# Fitting a nanobody to the helical face of a BolA protein

How do you cover greasy side chains on a protein surface without stranding the polar groups between them? That is the problem on this BolA family transcriptional regulator from Alphaproteobacteria, where isoleucines and a tyrosine sit among lysines, a glutamine and a histidine on a largely helical face bordered by a loop and a strand.

Target sequence: MCDGADIMVSIIKIDNKLRSAFHPDYLEVSDDSLAHKGHLNYKQGTVTHIKIKIKSSSFKDKTKISMHQLIYKTLAEEIKMGLHAISIEADE

Starting nanobody (VHH, 117 residues): QVQLQESGGGLVQPGGSLRLSCAASGSLDNLLAFGWYRQAPGKQREPVAISFTFEPPHYAEPVKGRFTISRDNAQNKVYLQMNSLKPEDTAVYYCWLELVEEEEPSWGQGTQVTVSS

Predicted structure:
Amino acid sequence: MCDGADIMVSIIKIDNKLRSAFHPDYLEVSDDSLAHKGHLNYKQGTVTHIKIKIKSSSFKDKTKISMHQLIYKTLAEEIKMGLHAISIEADE
Amino acid sequence: QVQLQESGGGLVQPGGSLRLSCAASGSLDNLLAFGWYRQAPGKQREPVAISFTFEPPHYAEPVKGRFTISRDNAQNKVYLQMNSLKPEDTAVYYCWLELVEEEEPSWGQGTQVTVSS
Repeated sequence: MCDGADIMVSIIKIDNKLRSAFHPDYLEVSDDSLAHKGHLNYKQGTVTHIKIKIKSSSFKDKTKISMHQLIYKTLAEEIKMGLHAISIEADE
Repeated sequence: QVQLQESGGGLVQPGGSLRLSCAASGSLDNLLAFGWYRQAPGKQREPVAISFTFEPPHYAEPVKGRFTISRDNAQNKVYLQMNSLKPEDTAVYYCWLELVEEEEPSWGQGTQVTVSS
């Protein structure tokens, strides 16, 4: 009945949200969940660990702190839904 | 909305130390981020130390190596240990946090830190 993609964290949704928020010149969102299989907080069947590489002119003149704040805020719902490890490489 | 109250500010000599505390009215189990901002007279409010949930703490360049952010979830408190204080650190310091379930961040009222001879 429910579409699993609508109630689970997905790479495609995260990618779309980051593109909509930052209009990046470069964006790569990687599912890093399998590299953490067997660790606490790993959940099979959903994305729990991601790596983000993002380059956006919207980060011009922003500190590293400010860039990370914006990314965390953009993904607040995914964090609530089970995403709990985010590695960020952000640049202008 | 979680309410925040800072304490521990005051007057201190250059080279001295202060520990700021921030008491939260609710649980800190669902943080996105927490930290401290400051605003010096005539300047914009700026981040000092921010801890994002999945990352080591981030510090502004002028305070790296001198300030340490921490928290105590059992007591619902956030701290800023400030060592080797300089006159340039004089400002109102604000506790700040953002919960996963809250759309807006929560701010404290501010505590004055004055570093002067």

All structures and outcomes here are model predictions, with no binding measurements behind them. Numbering runs sequentially along each chain rather than following an antibody scheme. Each step modifies the best design so far, called the reference.

## 1. Methionine in place of Glu98

The binder's Glu98, in CDR3, forms a salt bridge with the target's Lys73. The methionine variant is predicted to underperform the reference in binding.

The model cannot place it reliably on the target. Methionine cannot pair with lysine's charge, which may matter in this background. Glu98 stays.

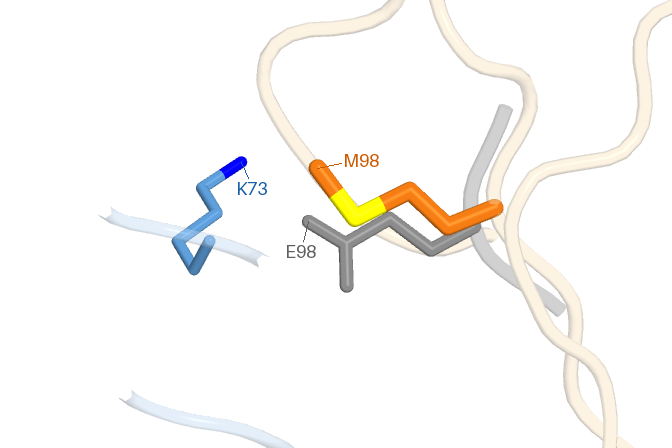
Methionine in place of Glu98, overlaid on the earlier pose near Lys73, with the old side chain gray, the new one orange and target residues blue. In every panel, a dashed line is a polar contact in that particular model; the text goes by what most predictions agree on, which may be fewer bonds.

## 2. Glutamine in place of Trp96

Trp96, in CDR3, only grazes the target's Gln69. Relative to the reference, glutamine seems to favor the modelled complex.

Gln96 also just brushes Gln69, but the binder's Glu98 trades its salt bridge with Lys73 for a hydrogen bond to Gln69. Removing the bulky ring may let neighboring side chains settle differently. This design becomes the reference.

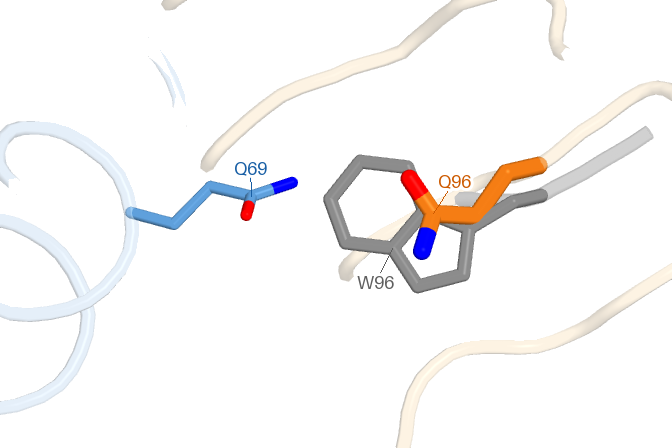
Glutamine in place of Trp96, with the target's Gln69.

## 3. Tyrosine in place of Leu32

Leu32, in CDR1, lies against the target's Tyr72, Ala76 and Ile79. Think of tyrosine here as a downgrade to predicted binding.

No dependable pose emerges. A rigid ring with a polar tip probably suits this nonpolar patch less well than leucine, which is kept.

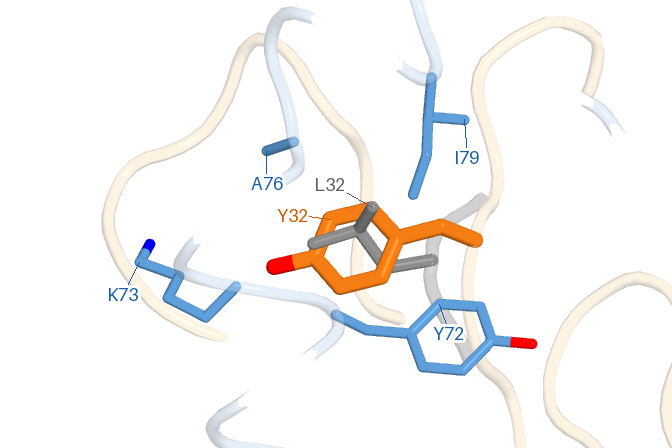
Tyrosine in place of Leu32, with the target's Tyr72, Lys73, Ala76 and Ile79.

## 4. Tyrosine in place of Val100

Val100, in CDR3, rests on the target's Lys80. What tyrosine produces is weaker computed binding.

The ring keeps that contact and also reaches Ile79, so the contacts don't explain the loss. Touching more of the target is no guarantee of a gain, and valine remains.

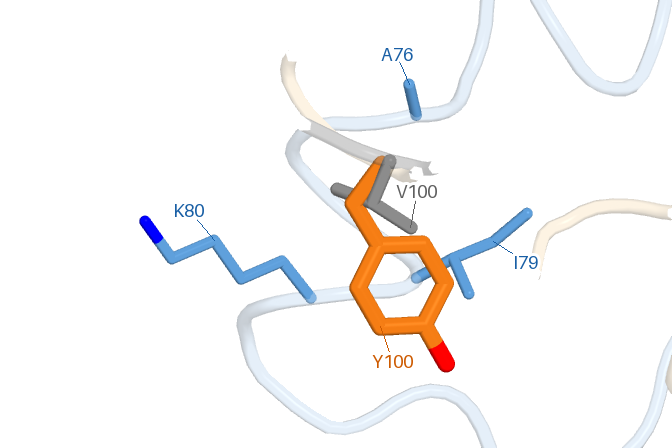
Tyrosine in place of Val100, with the target's Ala76, Ile79 and Lys80.

## 5. Phenylalanine in place of Leu32, tyrosine in place of Glu102

Leu32 covers the target's Tyr72, Ala76 and Ile79, while CDR3's Glu102 skims Lys73. With both changes, the prediction is a far poorer binder than the reference.

Its placement is uncertain. Crowding at 32 or losing an acid near a lysine could each contribute. Neither change is kept.

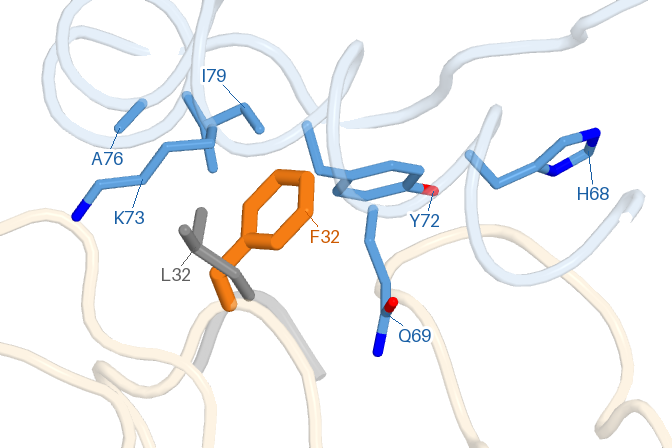
Phenylalanine in place of Leu32, overlaid on the earlier pose near the target's His68, Gln69, Tyr72, Lys73, Ala76 and Ile79.

## 6. Asparagine in place of Phe52, phenylalanine in place of Thr53

In CDR2, Phe52 spans the target's Ile65, His68, Gln69 and Tyr72, and Thr53 lightly touches Tyr72. Predicted binding with this pair worsens sharply.

The model finds no convincing complex. Asparagine likely cannot replace the ring's broad nonpolar surface, though added bulk at 53 could be equally responsible. The reference stands.

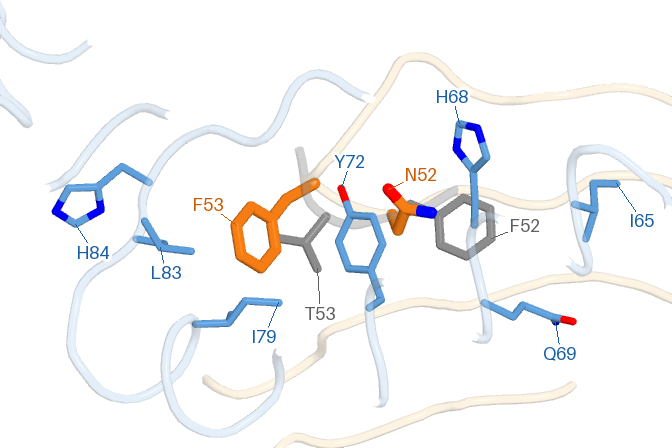
Asparagine in place of Phe52 and phenylalanine in place of Thr53, overlaid on the earlier pose near the target's Ile65, His68, Gln69, Tyr72, Ile79, Leu83 and His84.

## 7. Tyrosine in place of Thr53

Thr53, with its faint contact to the target's Tyr72, now changes alone. The tyrosine variant's modelled binding falls far below the reference's.

There is no trustworthy pose. Small, branched threonine may help shape CDR2 in a way a large ring cannot, which would also fit step 6. It stays.

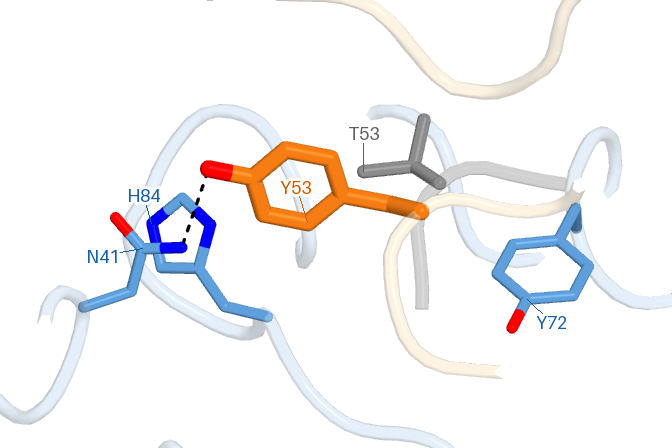
Tyrosine in place of Thr53, with the target's Asn41, Tyr72 and His84.

## 8. Leucine in place of Phe52, valine in place of His58

Phe52 lies across the target's Ile65, His68, Gln69 and Tyr72, and CDR2's His58 meets Lys64 and Ile65. Relative to the reference, the pair seems to strongly disfavor complex formation in the model.

The binding mode is unresolved. Both replacements are smaller and nonaromatic, so they may leave the area around Ile65 poorly covered. Both are dropped.

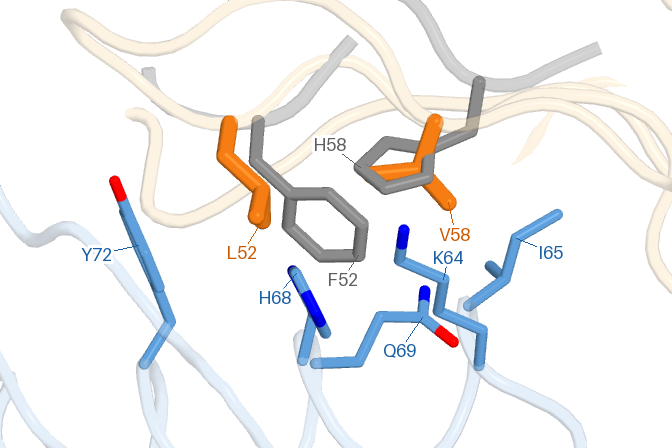
Leucine in place of Phe52 and valine in place of His58, with the target's Lys64, Ile65, His68, Gln69 and Tyr72.

## 9. Phenylalanine in place of Leu32, tyrosine in place of His58

Leu32 sits on the target's Tyr72, Ala76 and Ile79, and His58 on Lys64 and Ile65. Think of this combination as a step down in expected binding.

The variant cannot be placed with confidence. Every design with a ring at 32 has lost ground, suggesting limited room, but Tyr58 may share the blame. The reference is unchanged.

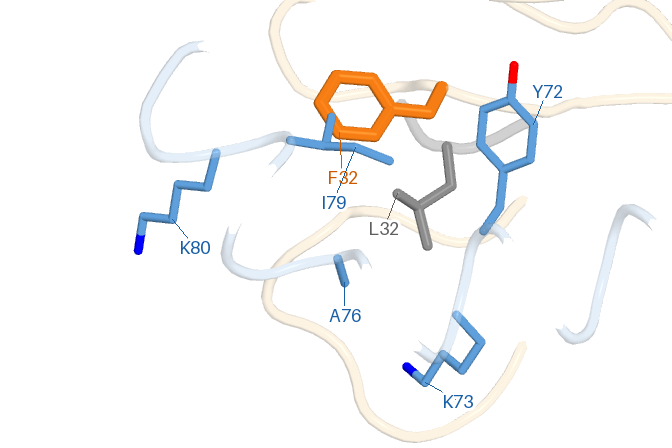
Phenylalanine in place of Leu32, overlaid on the earlier pose near the target's Tyr72, Lys73, Ala76, Ile79 and Lys80.

## 10. Valine in place of Leu32, proline in place of Phe54

Leu32 contacts the target's Tyr72, Ala76 and Ile79. Phe54, in CDR2, nestles among Tyr72, Ile79, Leu83, His84, Ala85 and Ile86, and its backbone hydrogen-bonds to Tyr72. What these changes produce is much weaker predicted binding.

No reliable pose results. Proline restricts the backbone and lacks an amide hydrogen, while valine has less reach than leucine. Either could loosen the fit, and neither is adopted.

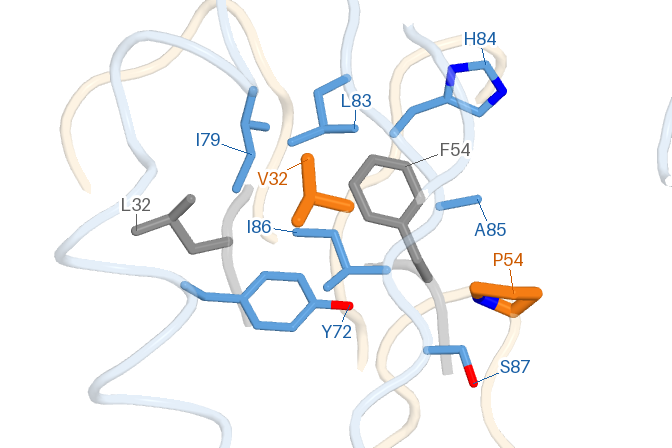
Proline in place of Phe54 and valine in place of Leu32, with the target's Tyr72, Ile79, Leu83, His84, Ala85, Ile86 and Ser87.

## 11. Threonine in place of Ile50

Ile50, in CDR2, presses against the target's Ile65. With threonine, the model points to a far poorer binder than the reference.

The complex is poorly defined. Threonine keeps the branching but is shorter and carries a hydroxyl, probably a bad match for a purely hydrocarbon partner. Ile50 is retained.

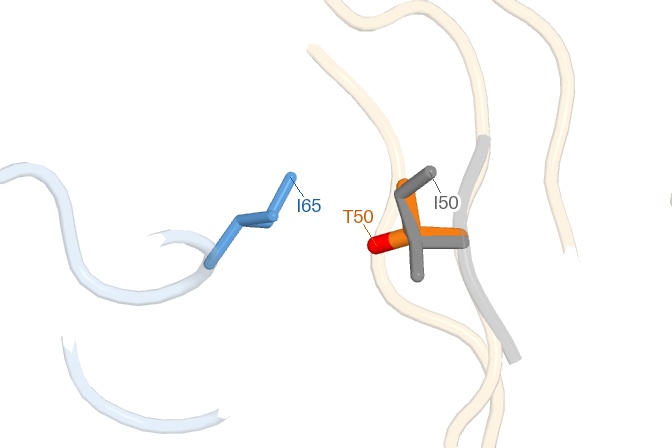
Threonine in place of Ile50, overlaid on the earlier pose near the target's Ile65.

## 12. Aspartate in place of Pro56, methionine in place of Glu98

Pro56, in CDR2, has no consistent target contact, and Glu98 hydrogen-bonds to the target's Gln69. Computed binding with the pair improves, and both changes enter the reference.

Met98 now leans on Gln69, while Asp56 makes no lasting contact. Why does a design with Met98 do better here than in step 1? With Gln96 present, Glu98 has no salt bridge left to lose. Asp56 might also help through loop shape or overall charge, so neither change can claim the gain alone.

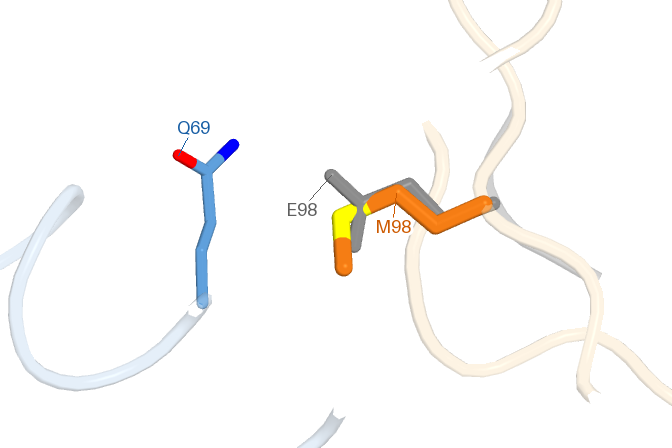
Methionine in place of Glu98, with the target's Gln69.

## 13. Glutamate in place of Gln96

Gln96 makes only glancing contact with the target's Gln69. The glutamate variant is predicted to underperform the reference by a wide margin.

It has no secure pose. The two side chains are nearly the same shape, so charge is the likely cause: this spot may be too sheltered for an unpaired carboxylate. Gln96 stays.

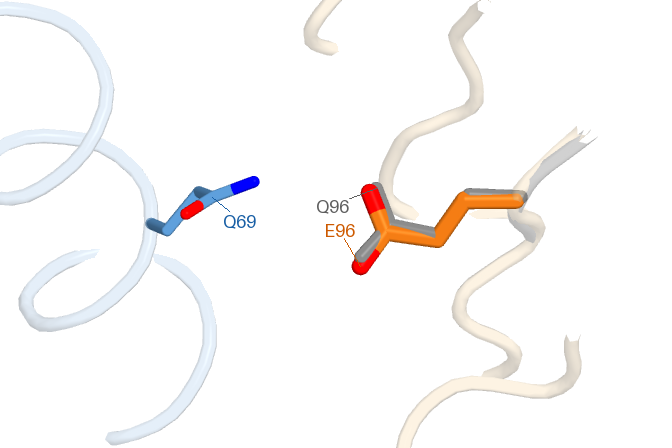
Glutamate in place of Gln96, overlaid on the earlier pose near the target's Gln69.

## 14. Leucine in place of Phe54

Phe54 occupies the hollow formed by the target's Tyr72, Ile79, Leu83, His84, Ala85 and Ile86, with a backbone hydrogen bond to Tyr72. Relative to the reference, leucine seems to favor the predicted complex, and it is carried forward.

Leu54 keeps the same neighbors and the hydrogen bond, so the contacts alone don't explain the gain. A smaller, more flexible hydrophobe may fit with less strain, without constraining the backbone as proline would.

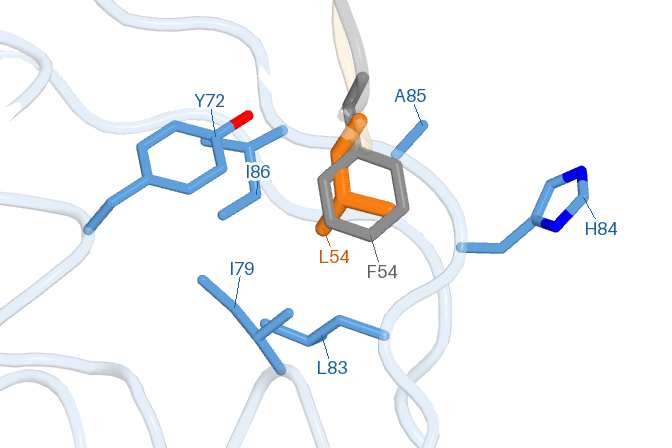
Leucine in place of Phe54, with the target's Tyr72, Ile79, Leu83, His84, Ala85 and Ile86.

## 15. Tyrosine in place of Phe52, asparagine in place of Thr53

Phe52 covers the target's Ile65, His68, Gln69 and Tyr72, while Thr53 grazes Tyr72 and Ile79. Think of the pair as a major downgrade to modelled binding.

The model settles on no clear arrangement. Tyr52's hydroxyl may lack room or a partner, or Asn53 may fail to hold the loop as threonine does. Both originals remain.

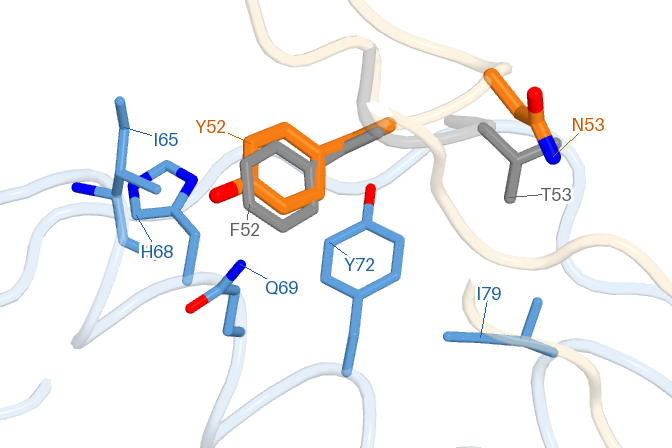
Tyrosine in place of Phe52 and asparagine in place of Thr53, overlaid on the earlier pose near the target's Ile65, His68, Gln69, Tyr72 and Ile79.

## 16. Aspartate in place of Glu102

In the current reference, Glu102 has no persistent contact with the target. What aspartate produces is essentially unaltered predicted binding.

Asp102 gains a backbone hydrogen bond to the target's Lys73, but such a bond may be worth little where water can compete. The reference keeps Glu102.

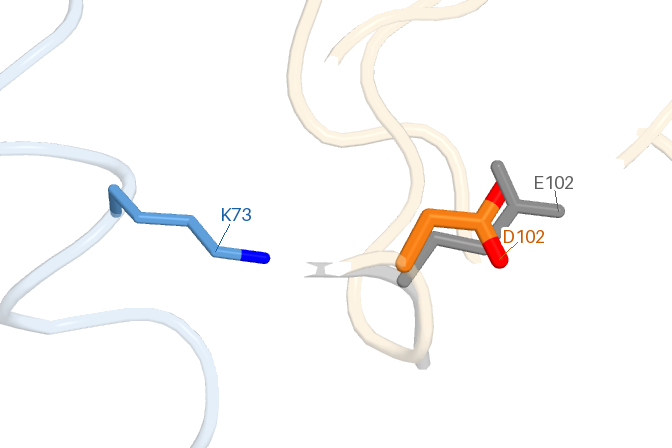
Aspartate in place of Glu102, with the target's Lys73.

## 17. Leucine in place of Ala33

Ala33, in CDR1, makes no regular contact with the target. With leucine there, expect a poorer binder than the reference.

Leu33 reaches the target's Gln69, but that residue loses both its hydrogen bond with the binder's Tyr37 and its contact with Met98. Leucine appears to displace better partners, so alanine stays.

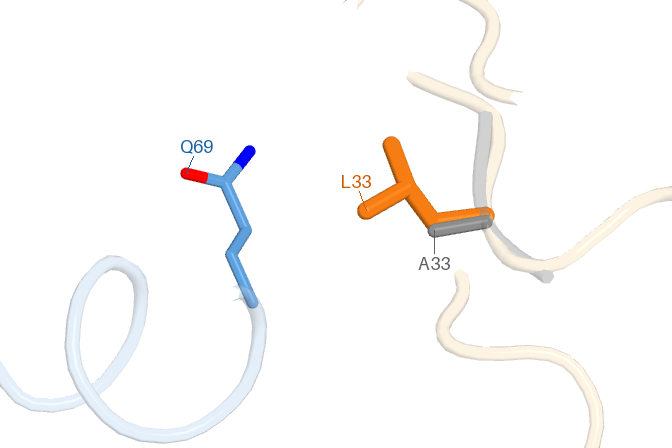
Leucine in place of Ala33, with the target's Gln69.

## What this target wants from a binder

The best design comes from step 14 and carries Leu54, Asp56, Gln96 and Met98. It is predicted to bind far better than the start, with a confidently modelled interface.

Final sequence: QVQLQESGGGLVQPGGSLRLSCAASGSLDNLLAFGWYRQAPGKQREPVAISFTLEDPHYAEPVKGRFTISRDNAQNKVYLQMNSLKPEDTAVYYCQLMLVEEEEPSWGQGTQVTVSS

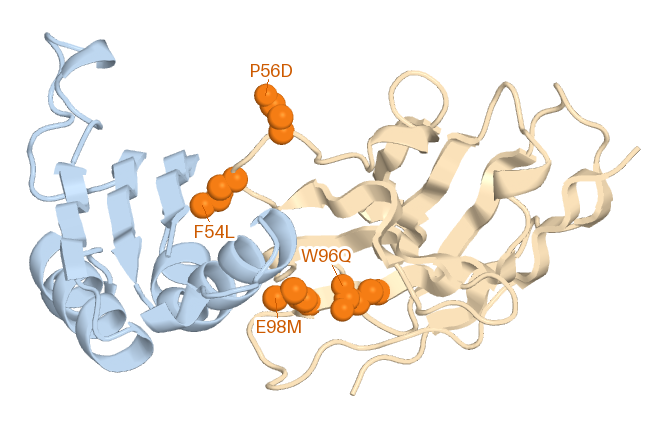
The final complex, with the target pale blue, the binder pale orange and side chains that differ from the start as orange spheres.

The predictions favor well-sized nonpolar side chains on the target's greasy patches. The binder's Ile50 and framework Pro47 cover Ile65, with His58 alongside at Lys64. Phe52 spans the helix from Ile65 to Tyr72, and every design replacing it fares much worse, though always with a second change. Leu54 fills the hollow between Tyr72 and Ile86 while hydrogen-bonding to Tyr72 through its backbone. Leu32 and Val100 cover the stretch around Ala76.

For the polar groups, the models favor Glu55 hydrogen-bonding to the target's His68 and Tyr72, and Tyr37 to Gln69. Around Gln69 they prefer uncharged Gln96, small Ala33 and Met98, the last supported only alongside Gln96 and Asp56. The best design has no salt bridge to Lys73.

The predictions argue against large rings at binder positions 32, 53 and 100, a small polar residue at 50, a negative charge at 96 and extra bulk at 33. They favor fitting this surface closely over simply touching more of it.